Variants of a nanobody against an HTH IS21-type domain

The target was a bacterial HTH IS21-type domain-containing protein: MLSREDFYMIKQMRKQGAYIIDIATHVGCSERTVRRYLKYPEPPSRKTRHKMAKLKPFMDYIDTRLAENVWNGEVILAEIKAMGYTGGRSMLRYYIQPKRKMRPSKKTVRFETQPGY

The starting nanobody, numbered sequentially along its chain, was: EVQLLESGGGEVQPGGSLRLSCAASGFTFSSSIMSWYRQAPGKQREWVSTILPHGATYYAESVKGRFTISRDNAKNTLYLQMSSLRAEDTAVYYCATLLYDSDDMESAIAYMYWGQGTLVTVKP

Co-folded model of the target and the binder:
Amino acid sequence: MLSREDFYMIKQMRKQGAYIIDIATHVGCSERTVRRYLKYPEPPSRKTRHKMAKLKPFMDYIDTRLAENVWNGEVILAEIKAMGYTGGRSMLRYYIQPKRKMRPSKKTVRFETQPGY
Amino acid sequence: EVQLLESGGGEVQPGGSLRLSCAASGFTFSSSIMSWYRQAPGKQREWVSTILPHGATYYAESVKGRFTISRDNAKNTLYLQMSSLRAEDTAVYYCATLLYDSDDMESAIAYMYWGQGTLVTVKP
């Protein structure tokens, strides 16, 4: 989760005309995270941390399902609700989204064509 | 038609053991998520345990270490081995499955199917 300082940095850089990719690089997050934070009028609240605590007992289950290549949040939500989860889809989505991007961020290699790769 | 039939319930002394079975038909058992639930008199139905098609198991905190869920895909049968039974384990136990209306998991809707239940009574 980004800090309050990072939230305001995102807002300020965008106000000054920075491209989304450059903001993401500067802050150390994904472009989707930057776009999401630009939609918020205020930083995410402490209520978000309380909602995450409801998800914690199900995180091992969720991780197992992601490893089985089940990424549909509605499917996972139905499954954990059947196991007693009382929270909403927003916290589940918040938990899953960073995991979708674990693969591509390692490819910031500088740019020469590599023969025989 | 989805059918789930529990058996193996009965009366038992505290500290005793029982093994519940659930015979399943009408769906592909070997690829399904299977669960046990229970409902004590005057209480809401509560989740007990879940087993995934490939064998990963999950338990409610109140039964962890005492109950073991397992499956036999060749026999289309789900099991619950209950040990160290306590009075608070007295309930009707239900076999359940989540089935999806599509193989396309991006658009699938989940439906919960239930058995008729089997009564477990742990004597005071």

Every structure and binding effect described here was predicted by computation, and none was measured.

We began with two binder edits, I to M at position 33 and L to Y at position 52. This variant was predicted to be a far weaker binder than the start. I33 in CDR1 had rested against target E79, and L52 in CDR2 against target Y61 and R65. The variant could not be placed reliably, so crowding by the tyrosine was only a possible explanation.

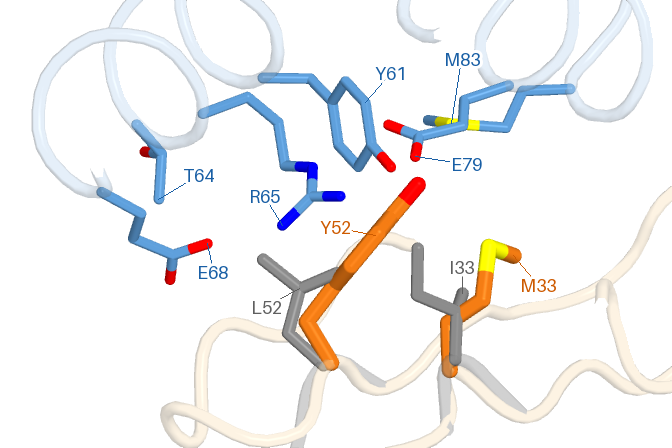
The edits at 33 and 52 on the earlier pose, near target Y61, R65 and E79, with old side chains gray, new ones orange and target residues blue. In every panel, a dashed line is a polar contact in that particular model; some don't hold up in repeat predictions, and the text doesn't count them.

Round two combined L to G at position 52 with Y to H at position 100. The predicted affinity fell. Binder Y100, in CDR3, had covered target V75 and hydrogen-bonded to target E79. No dependable pose emerged, but glycine has no side chain for packing and histidine has a shorter reach, so either edit could have contributed.

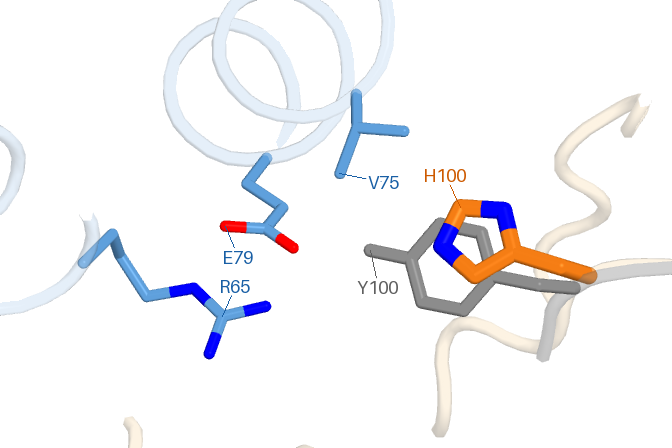
Y to H at position 100, overlaid on the earlier pose beside target R65, V75 and E79.

Round three tried I to N at position 33, which rendered the modelled binder less sticky toward the target. Its new contacts were uncertain. Asparagine is similar in size to isoleucine but polar, suggesting that a nonpolar surface better suited the carbon stretch of target E79.

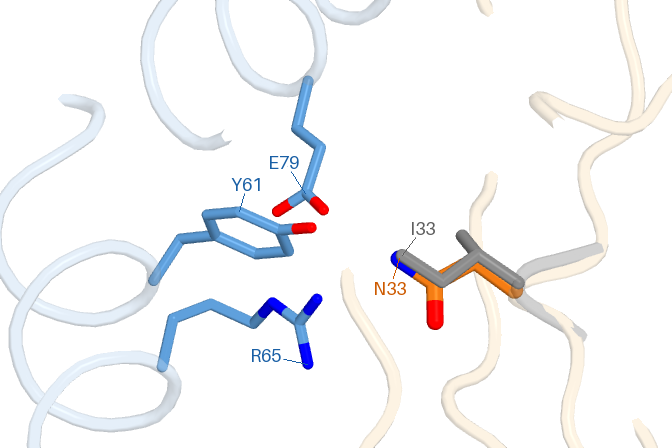
I to N at position 33, overlaid on the earlier pose near target Y61, R65 and E79.

In round four, the variant with Y to A at position 100 was predicted to engage the target less strongly than the current lead, still the starting design. No clear pose was found. Alanine offers neither a ring for target V75 nor a hydroxyl for target E79, which probably explained the loss.

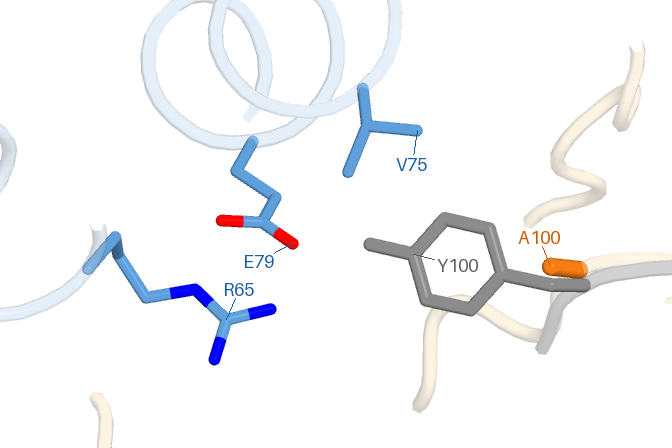
Y to A at position 100, set on the earlier pose with target V75 and E79.

Next came L to S at position 52 and Y to T at position 58, together a weaker binder in the predictions. Binder Y58 had lain against target Y61 and M83 and hydrogen-bonded to T64. The variant's placement was unresolved, but two small polar side chains would plausibly cover less of this largely hydrophobic patch.

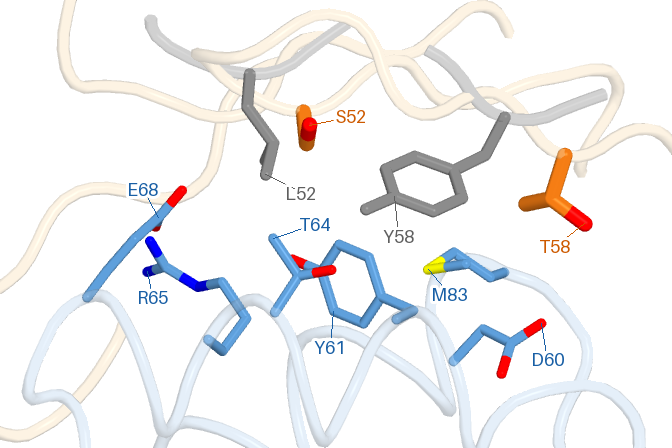
The edits at 52 and 58, with target Y61, T64, R65 and M83.

Round six introduced A to D at position 108, and the computed affinity was severely compromised. This CDR3 alanine had only grazed target N72 and V75, and the variant had no reliable pose, so the contacts explained little. Perhaps the site could not accommodate a larger, charged group.

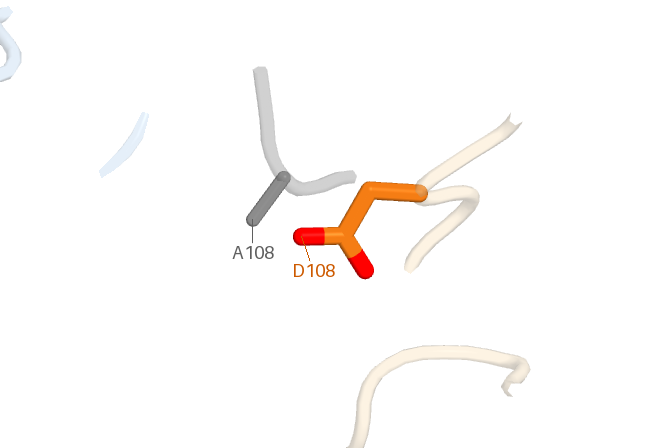
A to D at position 108, laid onto the earlier pose.

Round seven paired I to V at position 33 with L to Y at position 52, leaving the binder far less sticky in the model. With no trustworthy pose, the old packing on target E79, Y61 and R65 could not be confirmed. Both variants with binder Y52 had now fared very badly, casting suspicion on its bulk, although both also changed position 33.

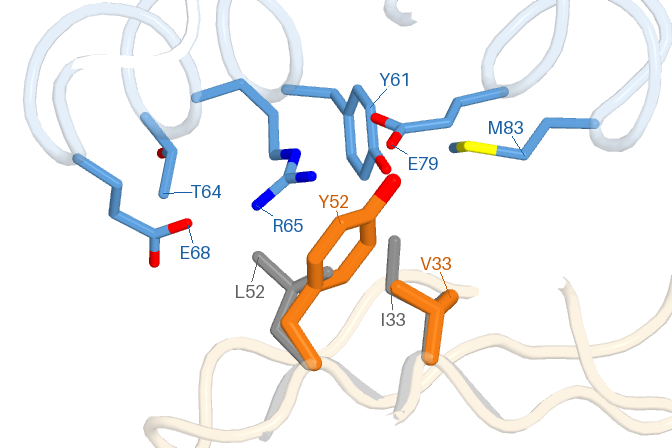
The edits at 33 and 52, placed on the earlier pose near target Y61, R65 and E79.

Round eight joined I to N at position 33 with Y to L at position 58. This variant was expected to engage the target far less strongly than the current lead. Its pose was uncertain, but the drop exceeded that for the asparagine alone. That suggested a further cost from losing the ring against target Y61 and M83 and the hydrogen bond to T64.

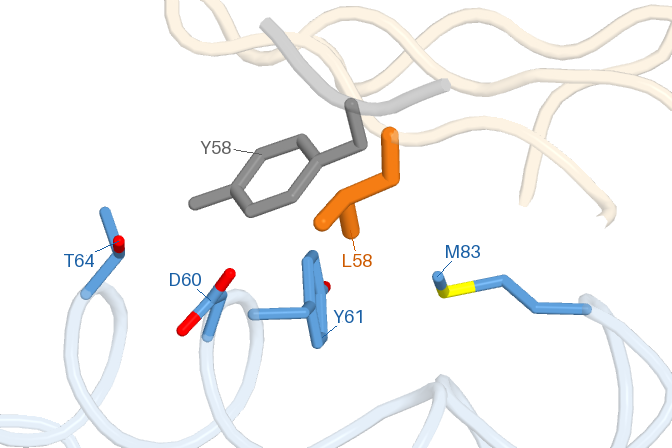
Y to L at position 58, beside target Y61, T64 and M83.

In round nine, E to T at position 106 made a stronger predicted binder, which became the current lead. Both residues hydrogen-bonded to target N72 through their backbone, so that contact did not explain the gain. Elsewhere, binder W47 and T50 replaced binder Y37 as hydrogen-bond partners for the backbone of target A82, and W47 gained packing on target G84. Binder L52 lost touch with target R65, and binder Y58 with target Y61. The benefit may have come from this different seating.

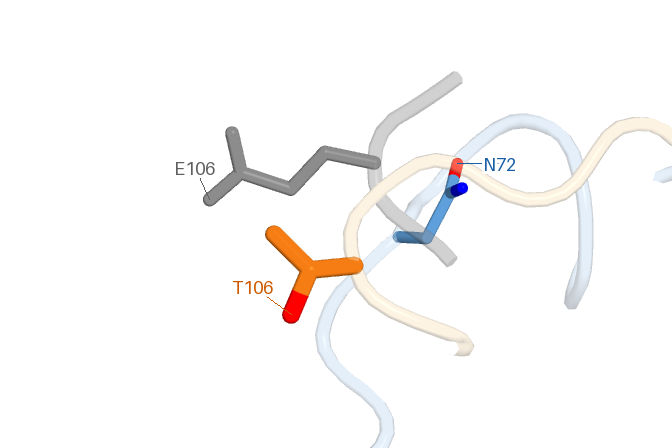
E to T at position 106, with target N72.

Carrying T106 forward, round ten added L to T at position 98 and M to D at position 105. The predicted affinity dropped sharply. In the current lead, binder L98 lay against target A78 and E79, while binder M105 touched target V70 and made a backbone hydrogen bond to N72. The variant gave no dependable pose. Both edits removed hydrophobic surface, a likely cost that could not be divided between them.

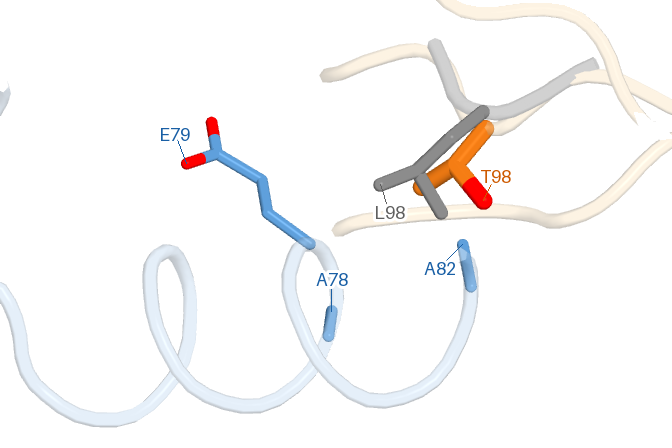
L to T at position 98, overlaid on the earlier pose with target A78, E79 and A82.

Round eleven tried Y to L at position 58 with A to Y at position 108, rendering the modelled binder much less sticky. Binder Y58 had contacted target M83, and the backbone of binder A108 had bonded to target N72. The new arrangement was unresolved, but a large ring at 108 might have obstructed that close approach, alongside any cost at 58.

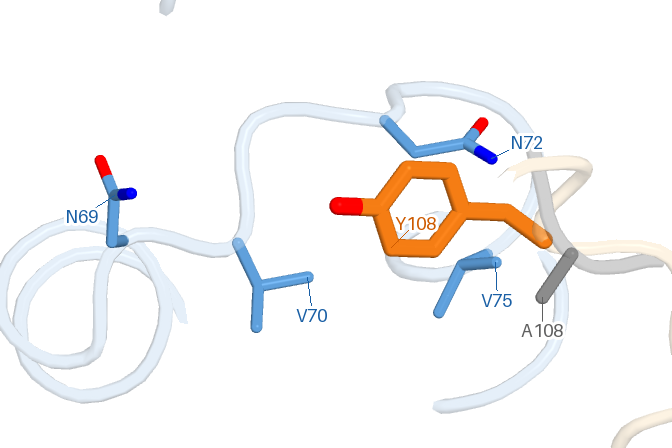
A to Y at position 108, set on the earlier pose near target V70, N72 and V75.

In round twelve, the variant with I to T at position 33 was predicted to engage the target far less strongly than the current lead. It could not be positioned with confidence. Threonine keeps isoleucine's branching but is smaller and polar, again suggesting a need for nonpolar packing against target E79.

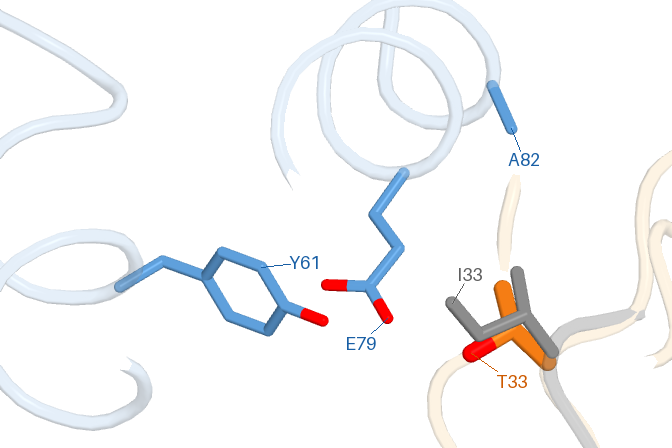
I to T at position 33, laid onto the earlier pose beside target Y61, E79 and A82.

Round thirteen, T to N at position 50, gave a far weaker predicted binder. The threonine had nestled against target A82 and M83 and hydrogen-bonded to the A82 backbone, whereas asparagine merely brushed target Y61 and M83. The pose shifted: binder W47 lost target A82 and G84, and binder L52 lost target M83. Binder Y37 and Y58 recovered their starting contacts, apparently without making up the difference. Threonine's short hydroxyl-bearing side chain seemed better shaped for this spot than an amide.

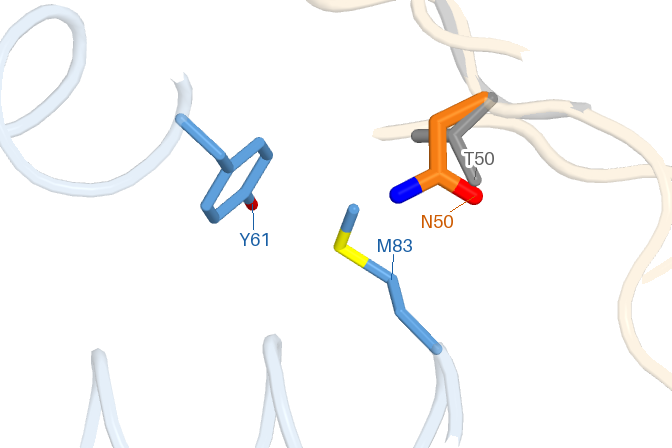
T to N at position 50, with the old binder laid onto the new pose near target Y61 and M83.

Round fourteen introduced M to N at position 105, and the computed affinity was reduced. The backbone bond to target N72 survived, but the packing on target V70 disappeared, suggesting that methionine's long nonpolar side chain mattered. The contact exchanges listed for round nine also reversed, including those around target A82.

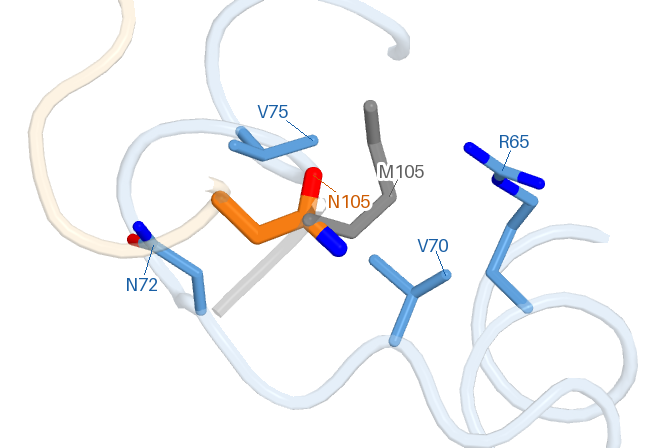
M to N at position 105, with target V70, N72 and V75.

Round fifteen combined M to W at position 105 with A to W at position 108, making the binder far less sticky in the predictions. Both original residues had bonded to target N72 through their backbone, and no reliable pose remained. Two bulky rings may have kept the loop from lying close, though neither was tested alone.

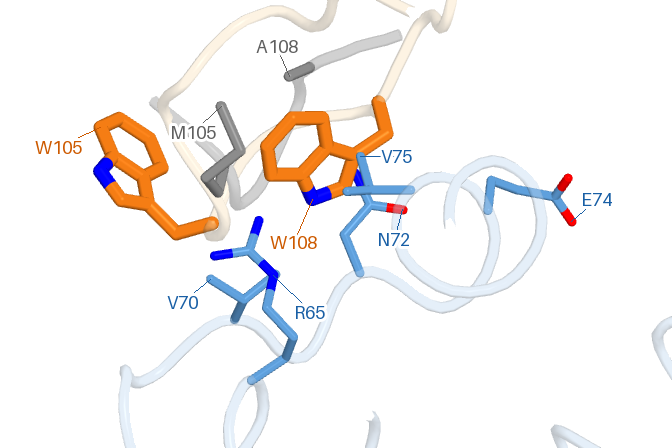
The edits at 105 and 108, overlaid on the earlier pose near target V70, N72 and V75.

Round sixteen paired H to D at position 54 with T to E at position 106. This variant was predicted to engage the target more strongly than the current lead, and both edits were kept. Position 106 retained its backbone bond to target N72, and neither residue at position 54 made a steady target contact, so the contacts did not explain the gain.

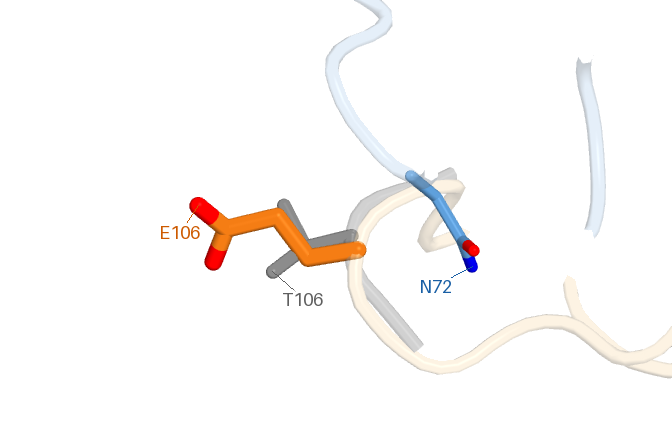
T to E at position 106, beside target N72.

That variant was the best design overall: EVQLLESGGGEVQPGGSLRLSCAASGFTFSSSIMSWYRQAPGKQREWVSTILPDGATYYAESVKGRFTISRDNAKNTLYLQMSSLRAEDTAVYYCATLLYDSDDMESAIAYMYWGQGTLVTVKP

Because position 106 had returned to glutamate, it differed from the start only by H to D at position 54. That edit therefore accounted for its far stronger predicted binding relative to the start, perhaps through longer-range electrostatics or the shape of CDR2. The modelled interface was only moderately certain.

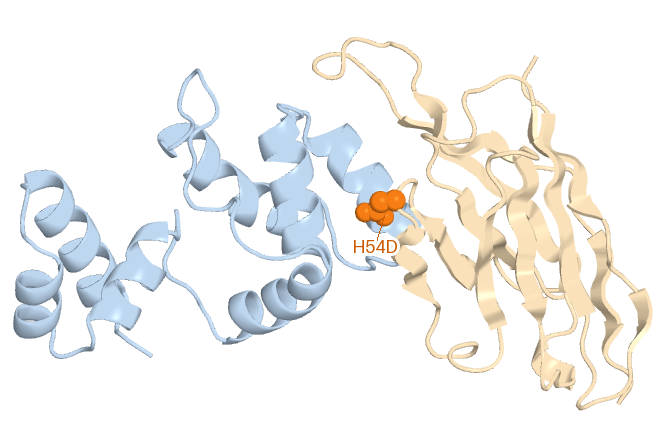
The whole final complex, with the target pale blue, the binder pale orange and the side chain that differs from the start as orange spheres.

So what did this target want? The predictions favored nonpolar side chains against its helices: binder I33 on target E79 and, on the evidence of paired edits, binder L52 on target Y61 and M83 and binder L98 on target A78 and E79. They favored binder tyrosines at 100, for target V75 and E79, and probably at 58, for target M83, with binder W47 and T50 holding the backbone of target A82. In CDR3 they favored methionine at 105 against target V70 and a small alanine at 108, with the loop's backbone bonded to target N72. Either glutamate or threonine served at binder position 106, and aspartate was preferred at 54. They disfavored polar replacements at 33 and 105, asparagine at 50, loss of the ring at 100 and negative charge at 108, and, less certainly, a much smaller or larger residue at 52 and bulky rings at 105 or 108.